User: The target is a competence protein from Cupriavidus, or possibly one domain of it, and the binder is a 91-residue minibinder.

Target sequence: MSSLPRRPDPFVDHLLELMAPLAARIGPIAAKRMFGGHGLFYDGLMFGLISDGRCYLKADAVTLPRFEAQGCEPFRYRSSGKEVALRHYLSLPAQCLESPGEMEPWARAAVEATLRLANAVPAKRRPAAKNAAKNAAKKAATTAVARRRNANT

Starting binder: SLVEDLEEMAEVLETLIKYAETYEEMLEAAEGLYEWSQESEEEENKEIYEILGFLLEWLIQGIKFKVPIDEVKKLMRDIVEIIKDAIEEEQ

This is the structural model for those sequences.
């Protein structure tokens, strides 16, 4: 069962069904349609994505070796004939599609990796987001101009 | 307005593409852009900000995981093009 605000997609619906026992234990998991694919979210944090009929789960330093041992491949974001490998989004091991029991350890690993990454950045006083973004870009530009003058470039 | 916000977000990214040389220089701006994309409350604008949030989360993760800087900047260029397409659709 899905209440997601998107066009139905049988593969996405199947993945959410496979993750339902995990979601019952930890809280709602959502899929959101983006760029012809979907992002997978837990508690507002992206822990996976779906692109071209394939699911990719977030991994961190703790979990990445498990995905690599299964021969999982990184997600490749493509635009204008180029692509970026998102090395910490790994393809879903094939057995995960067979049952919720096979899916659960991998989906849980992705959610846990996502939570570890979120907790590793200390909660700091968050500036007004718009101003913070603009000020950071201006600072980078100012620093670069100084670097180029020092390097005669 | 939506168009003004999108123009300013693109300008931030273009400045980072041109000038930023370290992960630290990019991360604060990218996090600010992400939070900015999450603060929109207008329902008709929600789809474009969700798209940007997704891509900015991808960008932030690339920065944190130390993906090569040239690849991070390519994603920034892709995001800029998506923003420009959205501006054109609004006009």
């Amino acid at each position: 069962m899905s209440s997601l605000p998107r066009r139905p997609d049988p593969f996405v619906d199947h993945l959410l069904e496979l993750m339902a026992p995990l979601a019952a234990r930890i809280g709602p998991i959502a899929a959101k349609r983006m760029f012809g694919g979907h992002g997978l979210f837990y508690d507002g944090l992206m822990f996976g994505l779906i692109s071209d009929g394939r699911c990719y789960l977030k991994a961190d330093a703790v979990t990445l070796p498990r995905f690599e041992a299964q021969g999982c491949e990184p997600f490749r974001y493509r635009s204008s004939g180029k692509e970026v490998a998102l090395r910490h989004y790994l393809s879903l091991p094939a057995q995960c599609l067979e049952s919720p029991g096979e899916m659960e350890p991998w989906a849980r690993a992705a959610v846990e990796a996502t939570l570890r990454l979120a907790n590793a950045v200390p909660a700091k006083r968050r500036p007004a987001a718009k101003n913070a973004a603009k000020n950071a870009a201006k600072k980078a530009a100012t620093t670069a101009v100084a670097r180029r003058r020092n390097a005669n470039t | 307005s939506l168009v003004e916000d999108l123009e300013e977000m693109a300008e931030v990214l273009e400045t980072l593409i041109k000038y930023a040389e370290t992960y630290e220089e990019m991360l604060e701006a990218a996090e600010g852009l992400y939070e900015w994309s999450q603060e929109s409350e207008e329902e008709e604008n929600k789809e474009i900000y969700e798209i940007l949030g997704f891509l900015l989360e991808w960008l932030i993760q690339g920065i944190k995981f130390k993906v090569p800087i040239d690849e991070v900047k390519k994603l920034m260029r892709d995001i800029v093009e998506i923003i420009k397409d959205a501006i054109e659709e609004e006009q």

What does the site look like?

Expert: It has two parts. One is an alanine- and lysine-rich helical stretch of the target, roughly R125 to R147, which faces the binder's first two helices. The other is a surface of strands and loops, including target M34, M46, L49, Y77 and L86, which faces the third and fourth. All structures and changes in binding here are predictions, not measurements.

User: Each design is compared with the best so far, the parent sequence. What does W58V do?

Expert: It is predicted to improve binding and is carried forward. The tryptophan in the binder's third helix lies against target L49, F75, Y77 and L86. Valine keeps only Y77 and adds a backbone hydrogen bond to it. The binder also shifts, bringing its E39 against target R125 and losing salt bridges to target R126 and K32. The smaller side chain may let the whole binder settle differently.

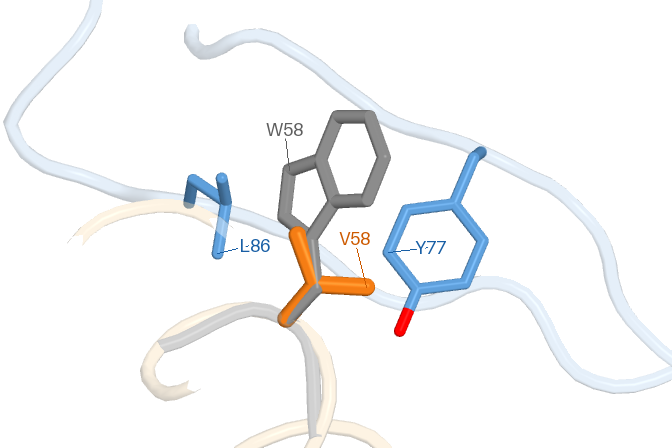
W58V beside target Y77 and L86, with the old binder laid onto the new pose, the old side chain gray, the new one orange and target residues blue. Each close-up shows one of several predicted models, with close polar atoms joined by dashes; some don't hold up in repeat predictions, and the text doesn't count them.

User: What about D5Y+E28L+F54L?

Expert: This design scores far below the parent and is dropped. In the parent, binder D5 grazes target K130, E28 forms a salt bridge with target K139, and F54 sits among target M34, M46, L49, L86 and Y89. The variant has no reliable placement. Losing the salt bridge or the aromatic ring could matter, but the three mutations cannot be separated.

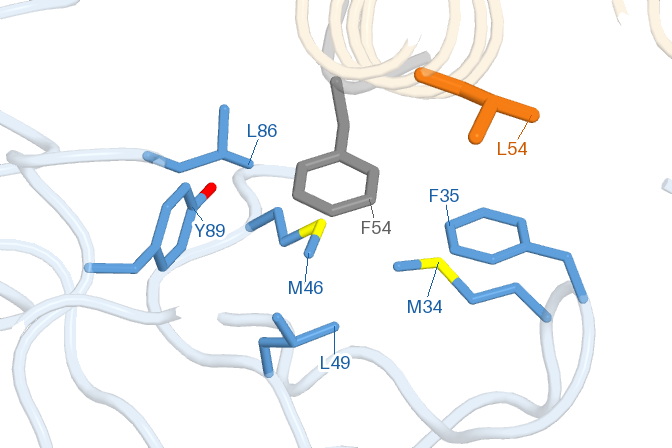
F54L, laid onto the earlier pose, with target M34, F35, M46, L49, L86 and Y89.

User: And K66E?

Expert: It is expected to hurt badly, so the parent stays. This binder loop lysine only brushes target K82, and with glutamate the binder's position becomes uncertain. An acid near a lysine might seem attractive, and the contacts do not explain the result.

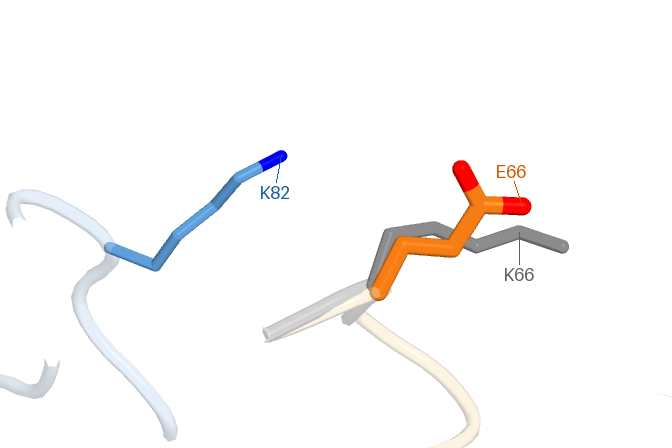
K66E, laid onto the earlier pose, near target K82.

User: How does E21P fare?

Expert: It ranks far lower and is set aside. Binder E21, in the loop after the first helix, forms a salt bridge with target R147. Proline makes no lasting contact, the pose shifts, and the first helix loses contacts with target A133, A137 and A144. Both the missing charge and proline's constrained backbone may contribute.

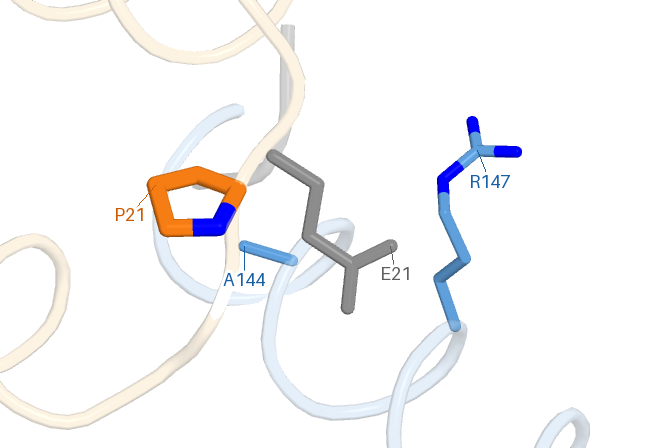
E21P with target A144 and R147.

User: What happens with E25D?

Expert: Predicted binding is about unchanged, and the parent is kept. In the binder's second helix, the shorter aspartate still touches target A140 but gives up the salt bridge to target R147. That bridge seems dispensable, or is offset by new contacts such as binder Y19 with target V145.

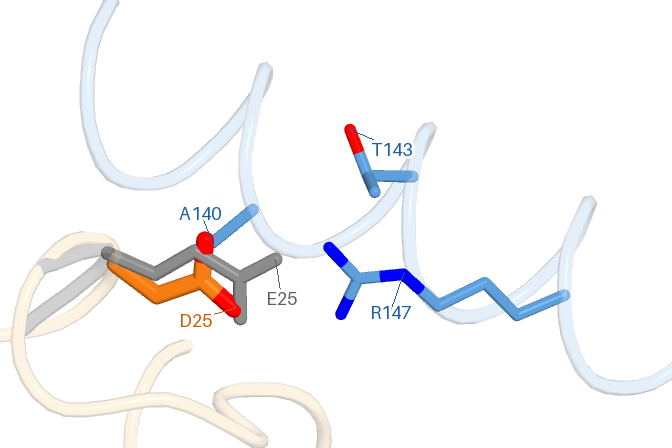
E25D with target A140, T143 and R147.

User: And A20I?

Expert: It is computed to be strongly unfavorable and is not kept. The binder's loop alanine makes only glancing contact with target A140, and the isoleucine variant cannot be placed with confidence. A bulky, branched side chain may crowd the target helix or disturb the binder's own turn.

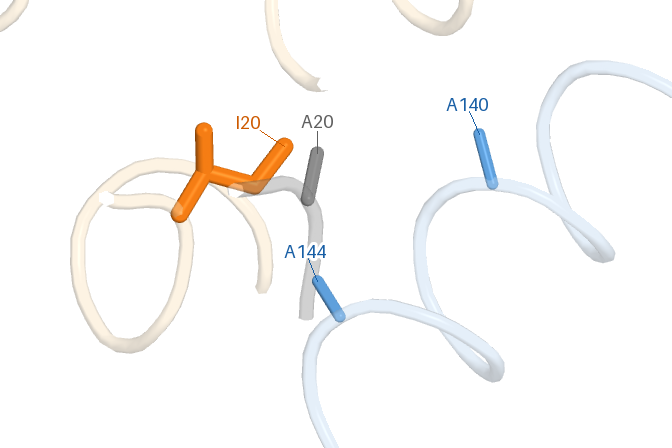
A20I with target A140 and A144.

User: What does F54V do?

Expert: It is predicted to impair binding severely, so phenylalanine stays. From the binder's third helix, the ring reaches target M34, M46, L49, L86 and Y89, while the valine variant finds no dependable pose. Valine is hydrophobic too, but probably too small to fill that pocket.

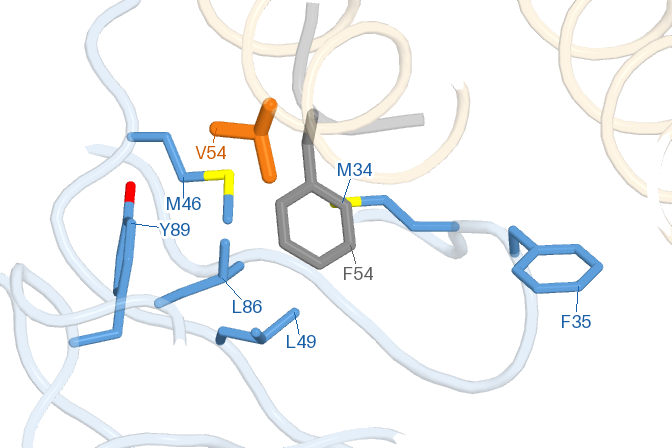
F54V with target M34, F35, M46, L49, L86 and Y89.

User: What about F54R?

Expert: It scores far below the parent and is discarded. The ring's contacts again give way to an uncertain pose. Arginine has length, but burying its charge among methionines and leucines is costly. Together with valine, this suggests that the pocket needs both bulk and nonpolar character.

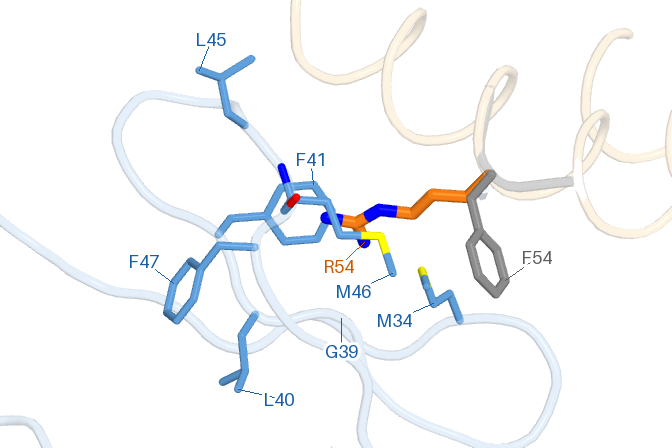
F54R, laid onto the earlier pose, with target M34, G39, L40, F41, L45, M46 and F47.

User: How does L16F do?

Expert: It ranks far lower, leaving the parent in place. Leucine in the binder's first helix rests against target A137, and with phenylalanine no convincing complex emerges. Alanine-rich surfaces let helices approach closely, so a rigid ring may simply not fit.

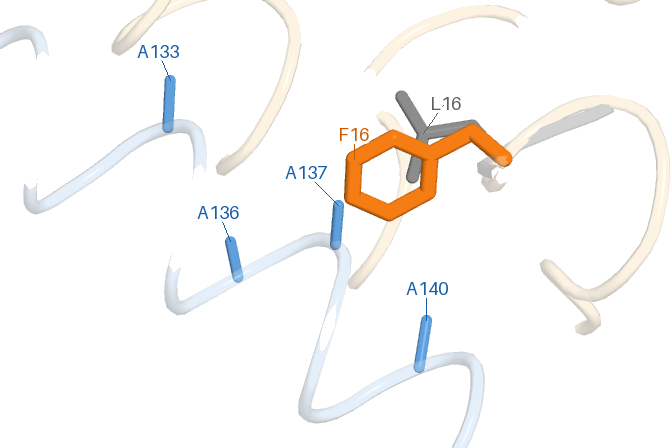
L16F, laid onto the earlier pose, with target A133, A136, A137 and A140.

User: And F65R?

Expert: It scores about level with the parent and is not adopted. Phenylalanine at the end of the binder's third helix touches target E83 and V84. Arginine keeps V84 and forms hydrogen bonds involving the backbone at target K82 and E83. At this edge, polar contacts can apparently substitute for a ring.

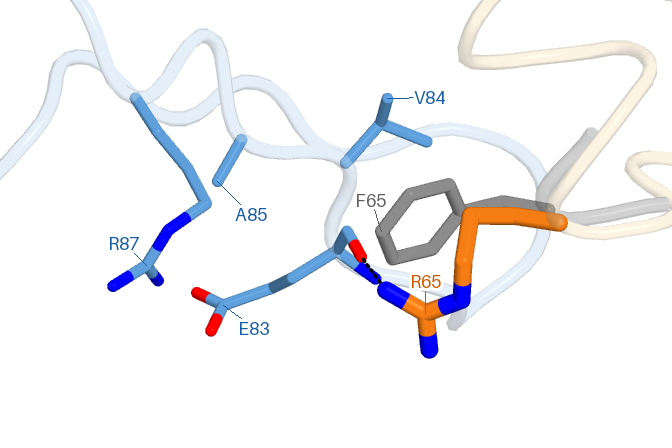
F65R with target E83, V84, A85 and R87.

User: What is the effect of E50N?

Expert: It is expected to hurt a great deal and is dropped. Glutamate in the binder's third helix lies against target L45 and hydrogen bonds to the backbone of target M46. The asparagine variant has no well-defined pose. Being shorter and neutral, it may fail to reach or hold that backbone.

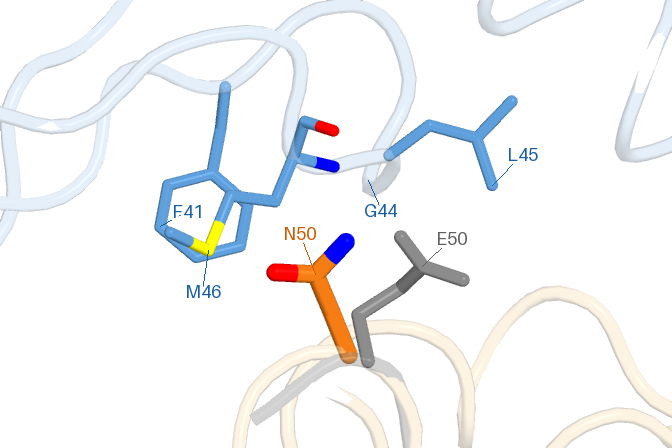
E50N, laid onto the earlier pose, with target F41, G44, L45 and M46.

User: What about E39Y?

Expert: It is computed to be favorable and joins the parent sequence. Glutamate in the binder's second helix contacts target R125 and R126. Tyrosine keeps both, still has a backbone hydrogen bond with R126, and adds target V121 and A129. A broad ring probably covers these nonpolar side chains and the arginine stems better than an acid does.

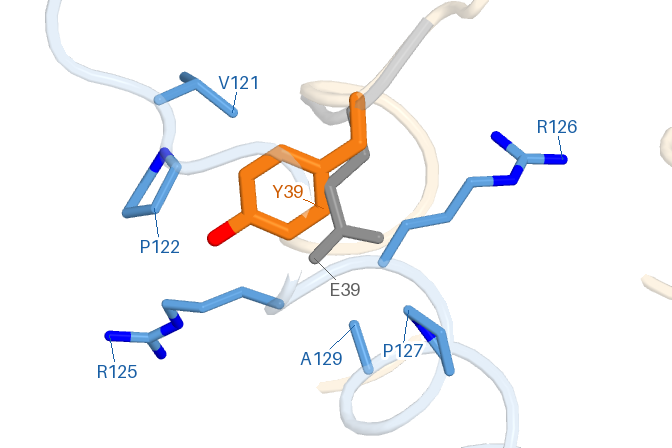
E39Y with target V121, P122, R125, R126, P127 and A129.

User: And G32A?

Expert: It ranks higher and is carried forward. Glycine in the binder's second helix hardly reaches target A129 and A133. Alanine nestles against target A132 and A133, and binder W36 gains A133, although binder Y39 loses A129. The methyl group probably fills a small gap, and alanine also favors a helix more than glycine does.

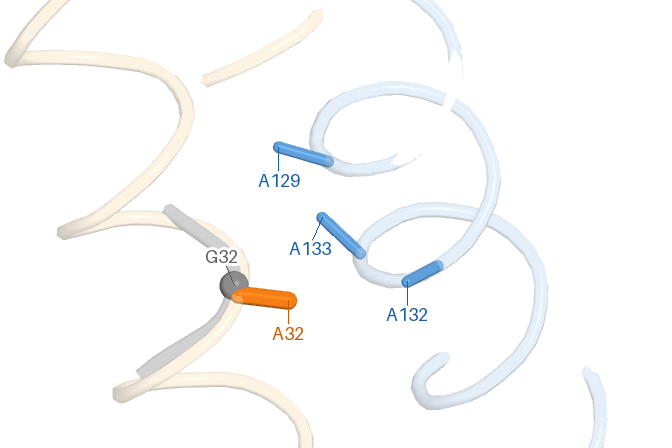
G32A with target A129, A132 and A133.

User: How does Y19F+V67Q+I82L fare?

Expert: It is predicted to impair binding, so the parent stands. Binder position 19 still touches target A141 and A144, and position 82 still touches target F35. In the binder loop, glutamine 67 trades target S79 for V84 and hydrogen bonds to the backbone of target K82. Elsewhere, binder V58 loses its hydrogen bond to target Y77. That loss may matter, but no single mutation can be blamed.

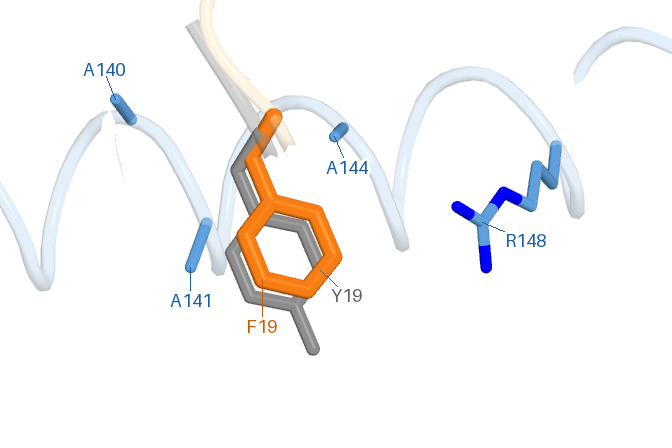
Y19F with target A140, A141, A144 and R148.

User: What does E42R do?

Expert: It makes no clear difference to predicted binding and is left out. Glutamate in the binder's second helix has no consistent target partner. Arginine ends up near target R126, a like charge, and gains no attractive contact.

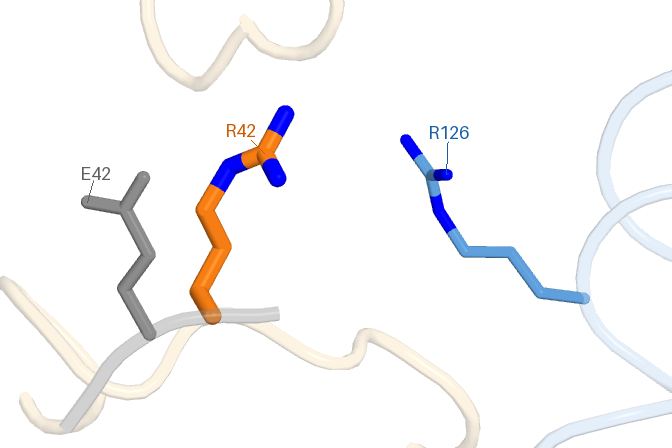
E42R near target R126.

User: And E41Q+E42R+K66G?

Expert: This design scores above the parent and replaces it. Binder E41 only skims target R126, whereas glutamine touches target L45 and hydrogen bonds to the backbone of target G44. Binder R42 now hydrogen bonds to target N119 and lies against V121 and A123. Glycine 66, like the lysine before it, scarcely meets target K82. Binder S40 and E43 gain contacts with target R126, while binder K46 loses its contacts with target D43 to L45. Since E42R alone is neutral, the gain seems to need at least one of the other mutations, though which is unresolved.

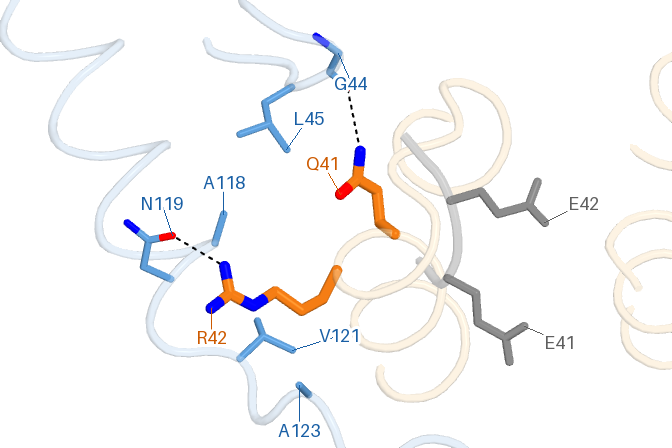
E42R and E41Q, with the old binder laid onto the new pose, beside target G44, L45, A118, N119, V121 and A123.

User: Which design is best overall?

Expert: The one carrying G32A+E39Y+E41Q+E42R+W58V+K66G. It ranks far higher than the start and has a confidently predicted interface, though whether it really binds is unknown.

Final sequence: SLVEDLEEMAEVLETLIKYAETYEEMLEAAEALYEWSQYSQREENKEIYEILGFLLEVLIQGIKFGVPIDEVKKLMRDIVEIIKDAIEEEQ

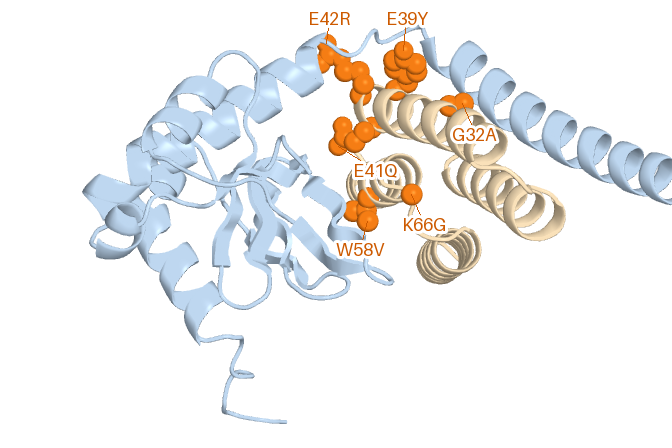
The final complex, with the target pale blue, the binder pale orange and side chains that differ from the start as orange spheres.

User: What does this target want from a binder?

Expert: On the strand surface, the predictions favor a large nonpolar ring at binder position 54, in the pocket around target M46 and L49. They also favor glutamate at 50, reaching the backbone of target M46, and valine over tryptophan at 58, beside target Y77.

Along the target helix, they favor close-fitting side chains: alanine at binder position 32, with leucine retained at 16 and alanine at 20. Tyrosine suits position 39, near target V121 and R125. In the final model, binder acids at 5, 8, 21, 25, 28, 43 and 44 pair with the helix's lysines and arginines, although 25 tolerates shortening. Glutamine 41 and arginine 42 add hydrogen bonds, but are favored only as a set with glycine 66. Position 65 accepts either phenylalanine or arginine.

The changes to avoid, by these predictions, are a small or charged side chain at binder position 54, extra bulk at 16 or 20, proline at 21, asparagine at 50 and glutamate at 66.